The binder covers a largely hydrophobic patch of β-strands on ketohydroxyglutarate aldolase from Candidatus Accumulibacter vicinus, along with an adjoining loop and a few acidic side chains. It is a helical minibinder of 74 residues. All structures and changes in binding here come from computation, not measurement.

Target sequence: MNEDLLDAVIVTIDDQHLESIQTVADALTLAGMKVSGVLPTVGIISGSVARAAISTLKTVRGVAAVELDQEMRAIGSPRQQ

Starting binder: SSMTEEEFREITKEAARELLRQMAGDLLSDEEIEERVRIIVFYFERAQRKKGVKYESPEEVREAAREVAREVLA

At the start, binder helix 2 lays Phe42, Tyr43 and Arg46 against target Ile10, while Glu71 on helix 3 meets the target loop at Pro40 and Thr41. Each round mutates the working design, the best binder so far.

Round 1. Carrying Tyr43Val/Arg46Asn/Ala47Ser, the binder is predicted to bind far worse than the starting design. Tyr43 had covered target Ile10, Leu39 and Ile44, Arg46 had paired with target Glu67, and Ala47 had rested on target Val42. The variant cannot be placed reliably, but the shorter side chains at 43 and 46 probably leave the strands poorly covered.

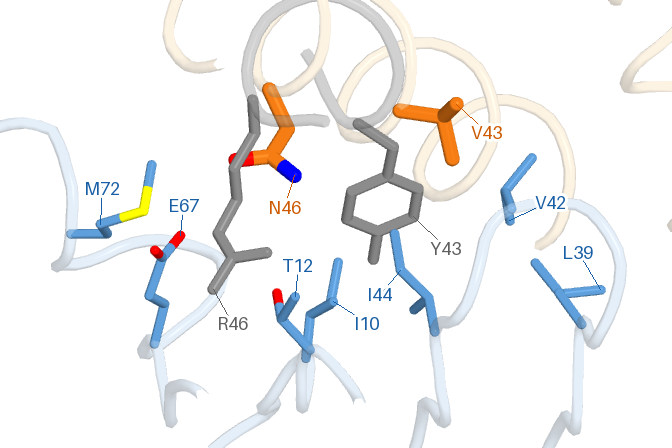
Tyr43Val and Arg46Asn near target Ile10, Ile44 and Glu67, with old side chains gray, new ones orange and target residues blue. Here and below, any dashes link polar atoms that lie close in one sampled model; the text goes by what most predictions agree on, which may be fewer bonds.

Round 2. Arg36Leu/Ile39Glu is predicted to be about neutral for binding and is not kept. On helix 2, position 36 has no lasting contact either way, and Glu39 only grazes target Met72, where isoleucine had packed. That contact appears dispensable.

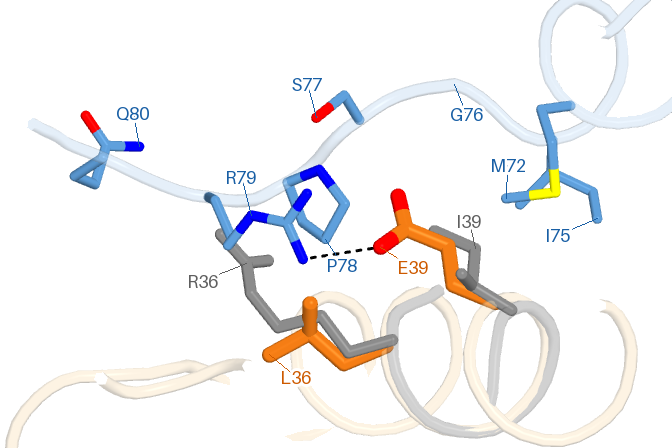
Ile39Glu and Arg36Leu, with target Met72 and Ile75.

Round 3. Compared with the working design, the binder carrying Lys51His/Glu71Lys shows a large loss of computed affinity. Lys51 had bonded to target Asp15 and the Ile13 backbone, and Glu71 to both backbone and side chain of target Thr41. No dependable pose emerges, though lysine at 71 could not accept hydrogen bonds as glutamate does.

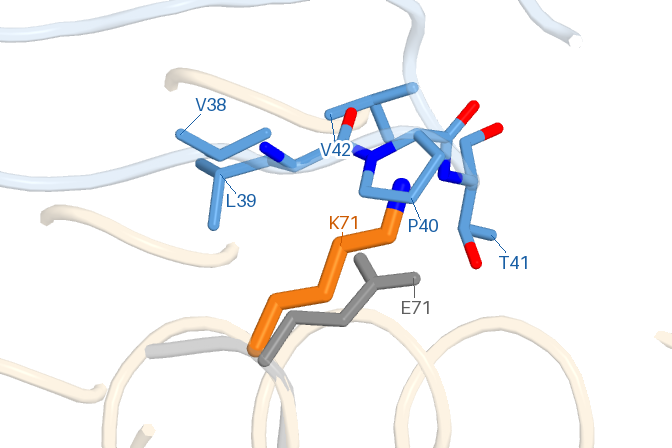
Glu71Lys laid onto the earlier design's pose, beside target Pro40 and Thr41.

Round 4. The Tyr43Phe/Ala47Arg/Glu71Asp variant is set against the working design, and its modelled binding is far inferior. Its placement is uncertain. Aspartate keeps the charge but may fall short of target Thr41, and arginine may crowd target Val42 where alanine fitted.

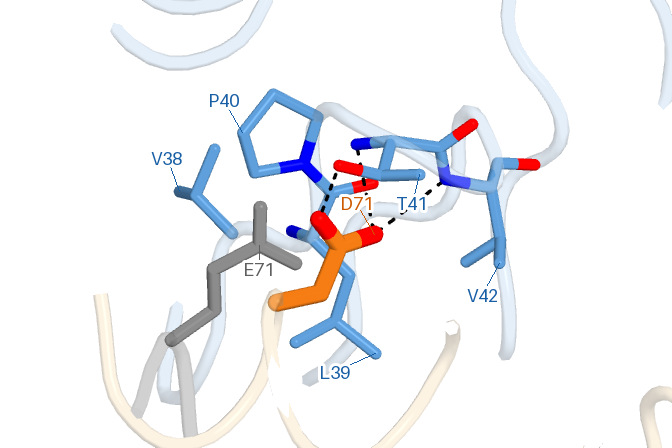
Glu71Asp beside target Leu39, Pro40 and Thr41.

Round 5. Phe44Leu/Ala47Leu/Tyr55Phe is expected to lower affinity. Binder Phe44 and Ala47 had both leaned on target Val42, while loop residue Tyr55 had no stable contact. The two leucines may fit that valine less well, but there is no trustworthy pose to check.

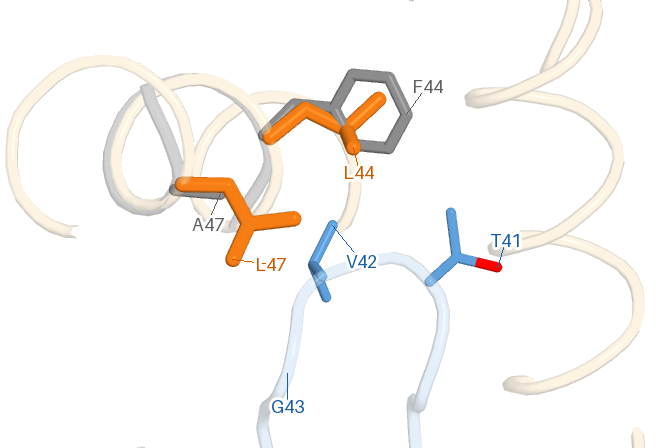
Phe44Leu and Ala47Leu laid onto the earlier design's pose, near target Val42.

Round 6. With Arg38Glu/Tyr43Phe/Ala47Gly, the binder is predicted to bind worse. Phe43 keeps the tyrosine's packing and adds target Ile75, which position 38 releases. Gly47 hardly reaches target Val42, binder Phe44 loses it, and binder Arg46 leaves target Ile10 and Thr12. Glycine may both thin the packing and loosen the helix.

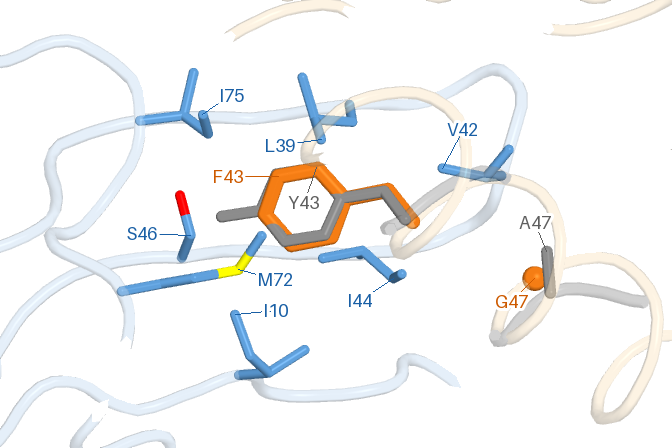
Tyr43Phe and Ala47Gly among target Ile10, Leu39, Val42 and Ile44.

Round 7. Glu35Leu/Tyr43Trp is computed to be strongly unfavorable for binding. Glu35, on helix 2, had touched target Ile75, and Tyr43 had sat among target Ile10, Leu39 and Ile44. Tryptophan may be too bulky there, though the variant yields no clear pose.

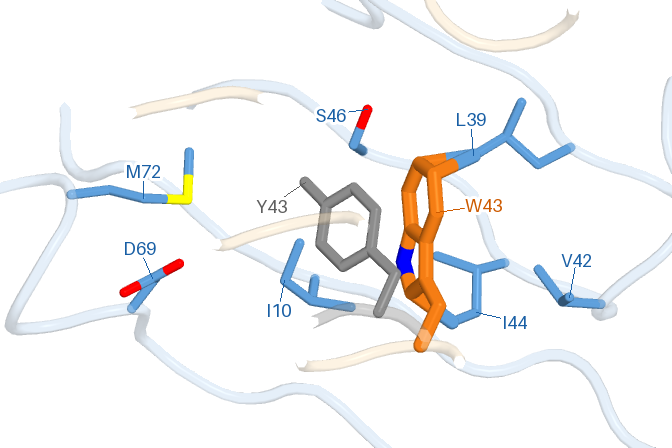
Tyr43Trp near target Ile10, Leu39 and Ile44.

Round 8. Relative to the working design, the binder carrying Glu14Asn/Arg46Phe/Glu67Arg shows a gain in predicted affinity and takes its place. Position 46 gives up a hydrogen bond to target Thr12 and a salt bridge, and its new ring lies against target Ile10, Ile44 and Glu67. Binder Arg67 settles on target Thr41, which the glutamate only brushed, while Asn14 on helix 1 has no regular partner. Added packing plausibly outweighs the lost polar bonds, but no mutation is tested alone.

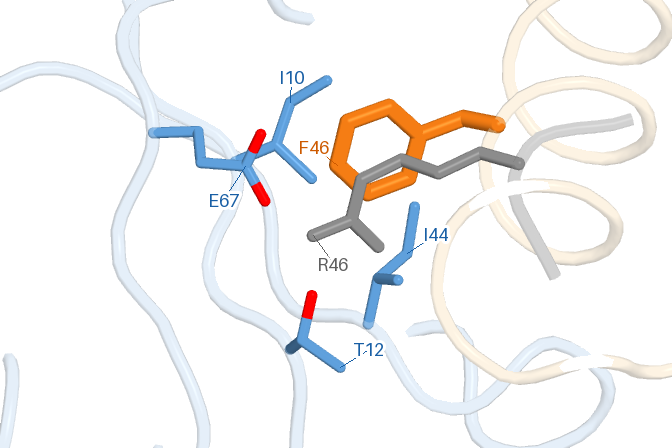
Arg46Phe with target Ile10, Thr12, Ile44 and Glu67.

Round 9. Set against the new working design, Arg38Lys/Phe42Val/Glu71Met has far inferior predicted binding and no reliable pose. Arg38 had no steady contact to lose. The likelier costs are removing the Phe42 ring from target Ile10 and Met72, and the Glu71 carboxylate from target Thr41.

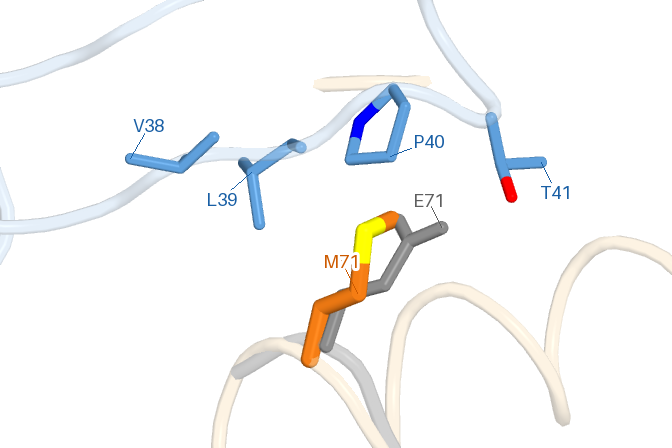
Glu71Met laid onto the earlier design's pose, beside target Pro40 and Thr41.

Round 10. Ile39Glu/Val53Ile is expected to raise affinity, and both mutations are carried forward. Position 39 lets go of target Ile75, while Ile53, one carbon larger than valine, reaches from the binder loop to target Val42. Since Ile39Glu was part of a neutral pair in round 2, this new hydrophobic contact is the likelier cause.

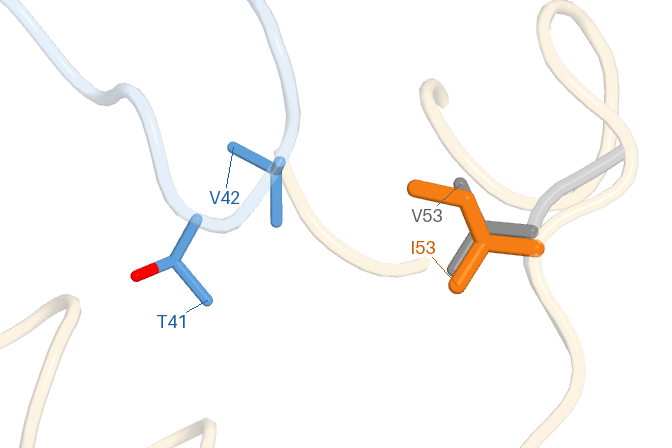
Val53Ile near target Thr41 and Val42.

Round 11. Carrying Lys13Glu/Phe46Tyr/Ala47Gly, the binder is modelled to bind worse. Position 13 stays out of the interface. Tyr46 gains hydrogen bonds to target Thr12 and Glu67 but stops packing against the latter, and Gly47 nearly loses target Val42. The new bonds may not repay the lost packing and the cost of stripping water from a hydroxyl.

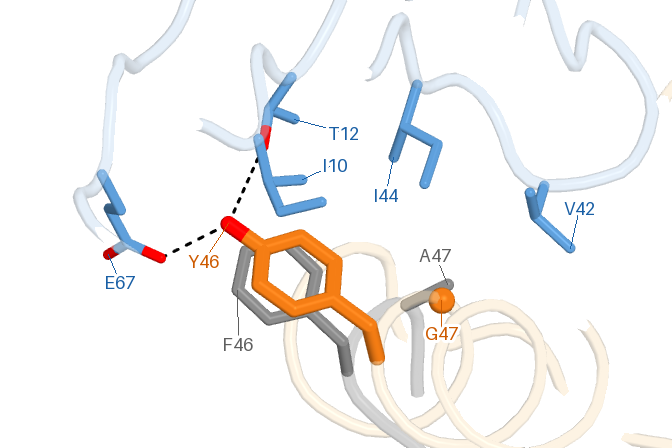
Phe46Tyr and Ala47Gly with target Thr12, Val42 and Glu67.

Round 12. Tyr43Phe/Ala47Gly is predicted to be unfavorable for binding. Phe43 retains the ring contacts but drops a hydrogen bond to target Ser46. Gly47 again only skims target Val42, and binder Phe46 and Lys51 each lose a packing contact. Either the missing hydroxyl or the missing methyl could be responsible.

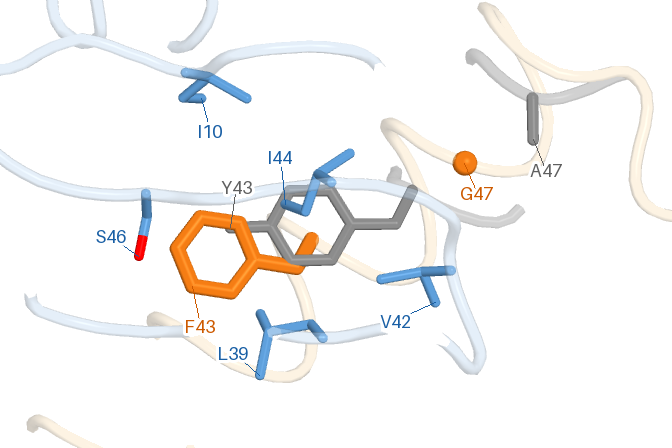
Tyr43Phe and Ala47Gly with target Val42, Ile44 and Ser46.

Round 13. Next to the working design, the binder carrying Phe46Tyr/Ile53Val/Tyr55Phe shows a large loss of predicted affinity. Tyr46 keeps its packing and adds a hydrogen bond to target Thr12, but binder loop positions 53 and 55 both withdraw from target Val42. This supports a role for Ile53, though the contacts do not fully explain so large a drop.

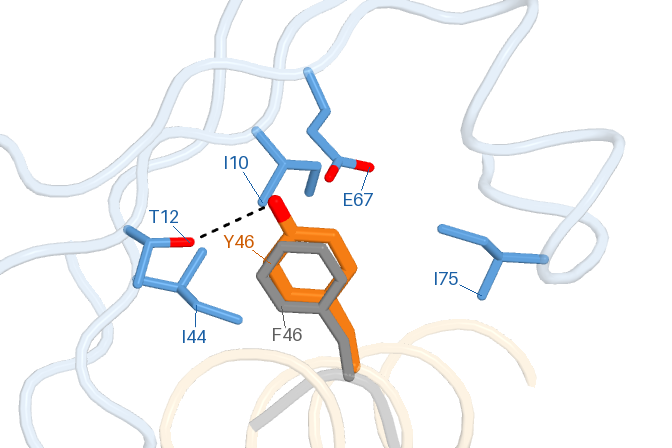
Phe46Tyr with target Ile10, Thr12, Ile44 and Glu67.

Round 14. The Phe46Met/Arg67His/Glu71Leu variant is compared with the working design, and its computed binding is far inferior, with no settled pose. It removes the ring from target Ile10 and Ile44 and alters two partners of target Thr41. Leucine cannot reproduce the hydrogen bonds of Glu71, which probably contributes.

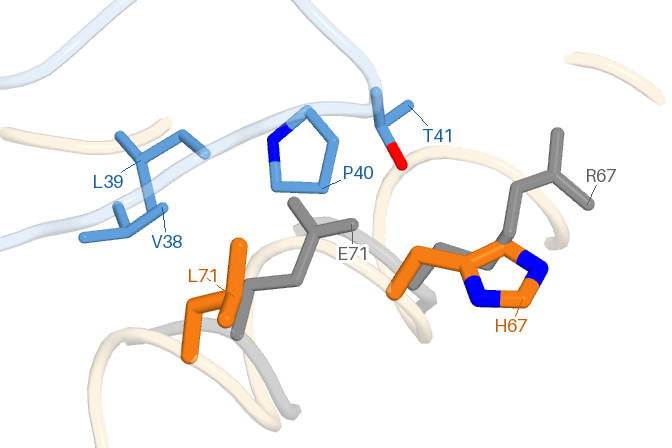
Glu71Leu and Arg67His laid onto the earlier design's pose, near target Pro40 and Thr41.

Round 15. Lys51Met/Ala64Leu is expected to lower affinity sharply. Met51 still touches target Thr12 but forfeits the salt bridge to target Asp15 and the hydrogen bond to the Ile13 backbone. Leu64 on helix 3 gains packing against target Thr41, while binder Ile53 slips off target Val42. The lysine's charged tip seems worth more than the added hydrophobic surface.

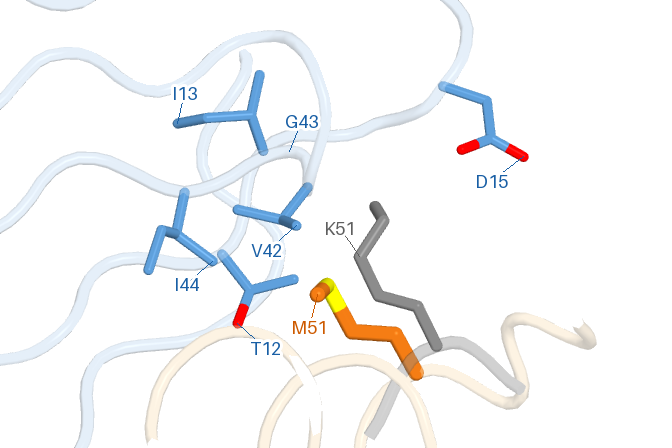
Lys51Met beside target Thr12, Ile13 and Asp15.

Round 16. With Leu27Ile/Tyr43Phe/Phe44Met, the binder is predicted to bind better and becomes the working design. Phe43 keeps its packing without the hydrogen bond to target Ser46, Met44 touches target Val42 more lightly than phenylalanine did, and loop position 27 has no consistent contact. Binder Glu71 adds packing against target Thr41, but the contacts offer no clear reason for the gain. The result does suggest that Ala47Gly was the liability in round 12.

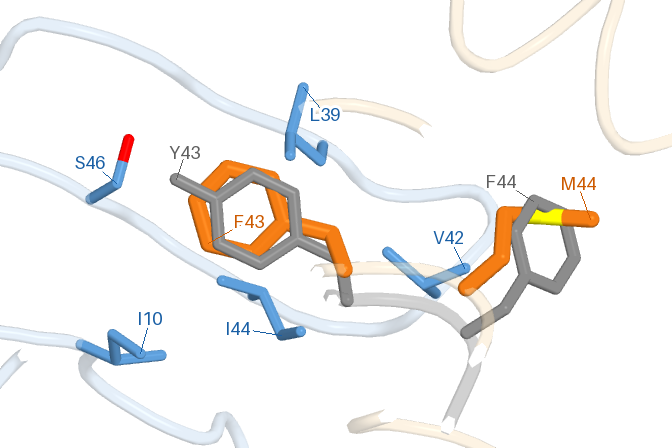
Tyr43Phe and Phe44Met with target Ile10, Leu39, Val42 and Ser46.

Round 17. Phe42Gln/Ala64Asn/Glu71Val is computed to be highly unfavorable for binding, and the pose is unresolved. Phe42 had spanned target Ile10, Met72 and Arg73, whereas Ala64 had scarcely met target Thr41. Glutamine is probably a poor substitute for the ring, and a valine side chain cannot hydrogen-bond to the target loop.

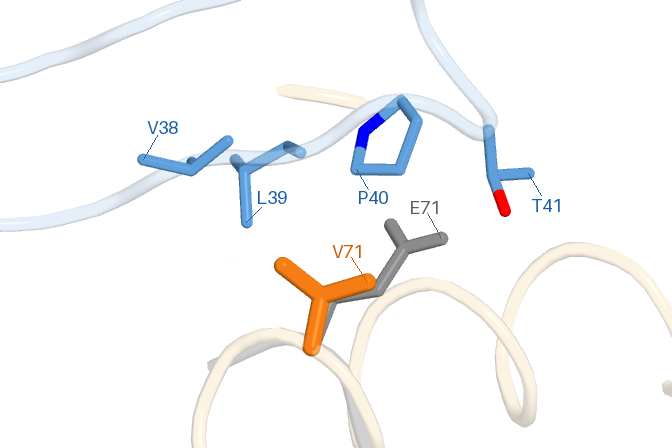
Glu71Val laid onto the earlier design's pose, beside target Leu39, Pro40 and Thr41.

Round 18. In comparison to the working design, the binder carrying Phe46Arg/Ala64Met/Arg67Tyr shows a large loss of modelled affinity. Arg46 regains its bonds to target Thr12 and Glu67 but lacks the ring's packing against target Ile44, Glu67 and Met72. Binder Met64 and Tyr67 both contact target Thr41, so the lost ring is the more plausible cause, in line with round 8.

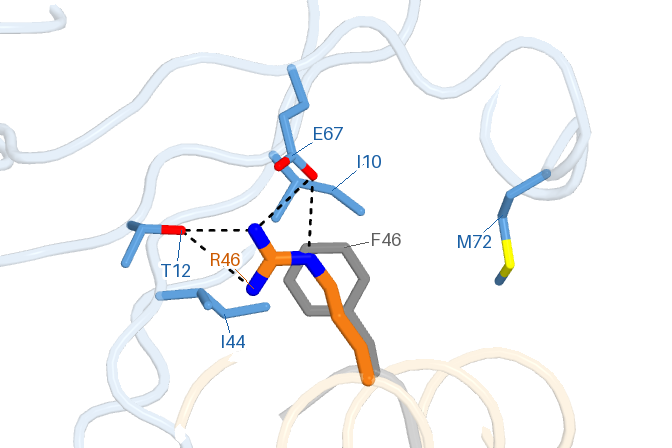
Phe46Arg with target Ile10, Thr12, Ile44, Glu67 and Met72.

The best design overall comes from round 16 and is predicted to bind far better than the start, with a confidently modelled interface. It carries Glu14Asn/Leu27Ile/Ile39Glu/Tyr43Phe/Phe44Met/Arg46Phe/Val53Ile/Glu67Arg.

Final binder: SSMTEEEFREITKNAARELLRQMAGDILSDEEIEERVREIVFFMEFAQRKKGIKYESPEEVREAARRVAREVLA

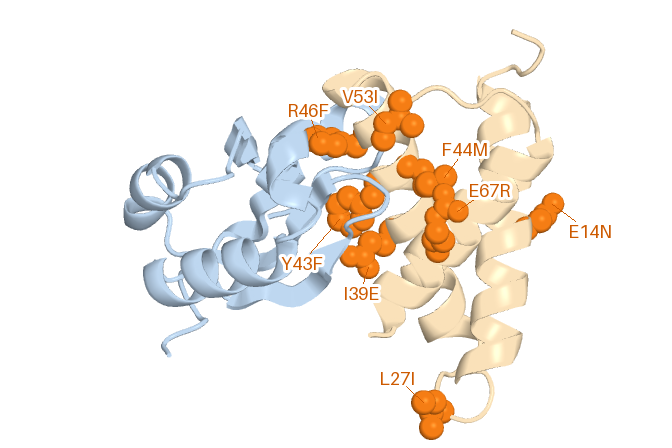
The final complex, with the target pale blue, the binder pale orange and side chains that differ from the start as orange spheres.

Because mutations came in groups, the preference at each position is an inference. The predictions favor phenylalanines at binder positions 42, 43 and 46, together covering target Ile10, Leu39, Ile44 and Met72. Around target Val42 they favor a small alanine at 47 and an isoleucine at 53. Polar anchors surround this core: binder Lys51 for target Asp15 and the Ile13 backbone, and binder Glu71 for target Thr41, supported by packing from binder Arg67 and Val68. Binder Lys50 pairs with target Glu67, although, like Val68, it is never varied.

The predictions disfavor designs that replace Glu71, even with aspartate, or that remove Lys51. They also go against losing any of the three rings, tryptophan at 43, and glycine or larger residues at 47. At 46, they favor plain aromatic packing over the extra polar bonds of tyrosine or arginine.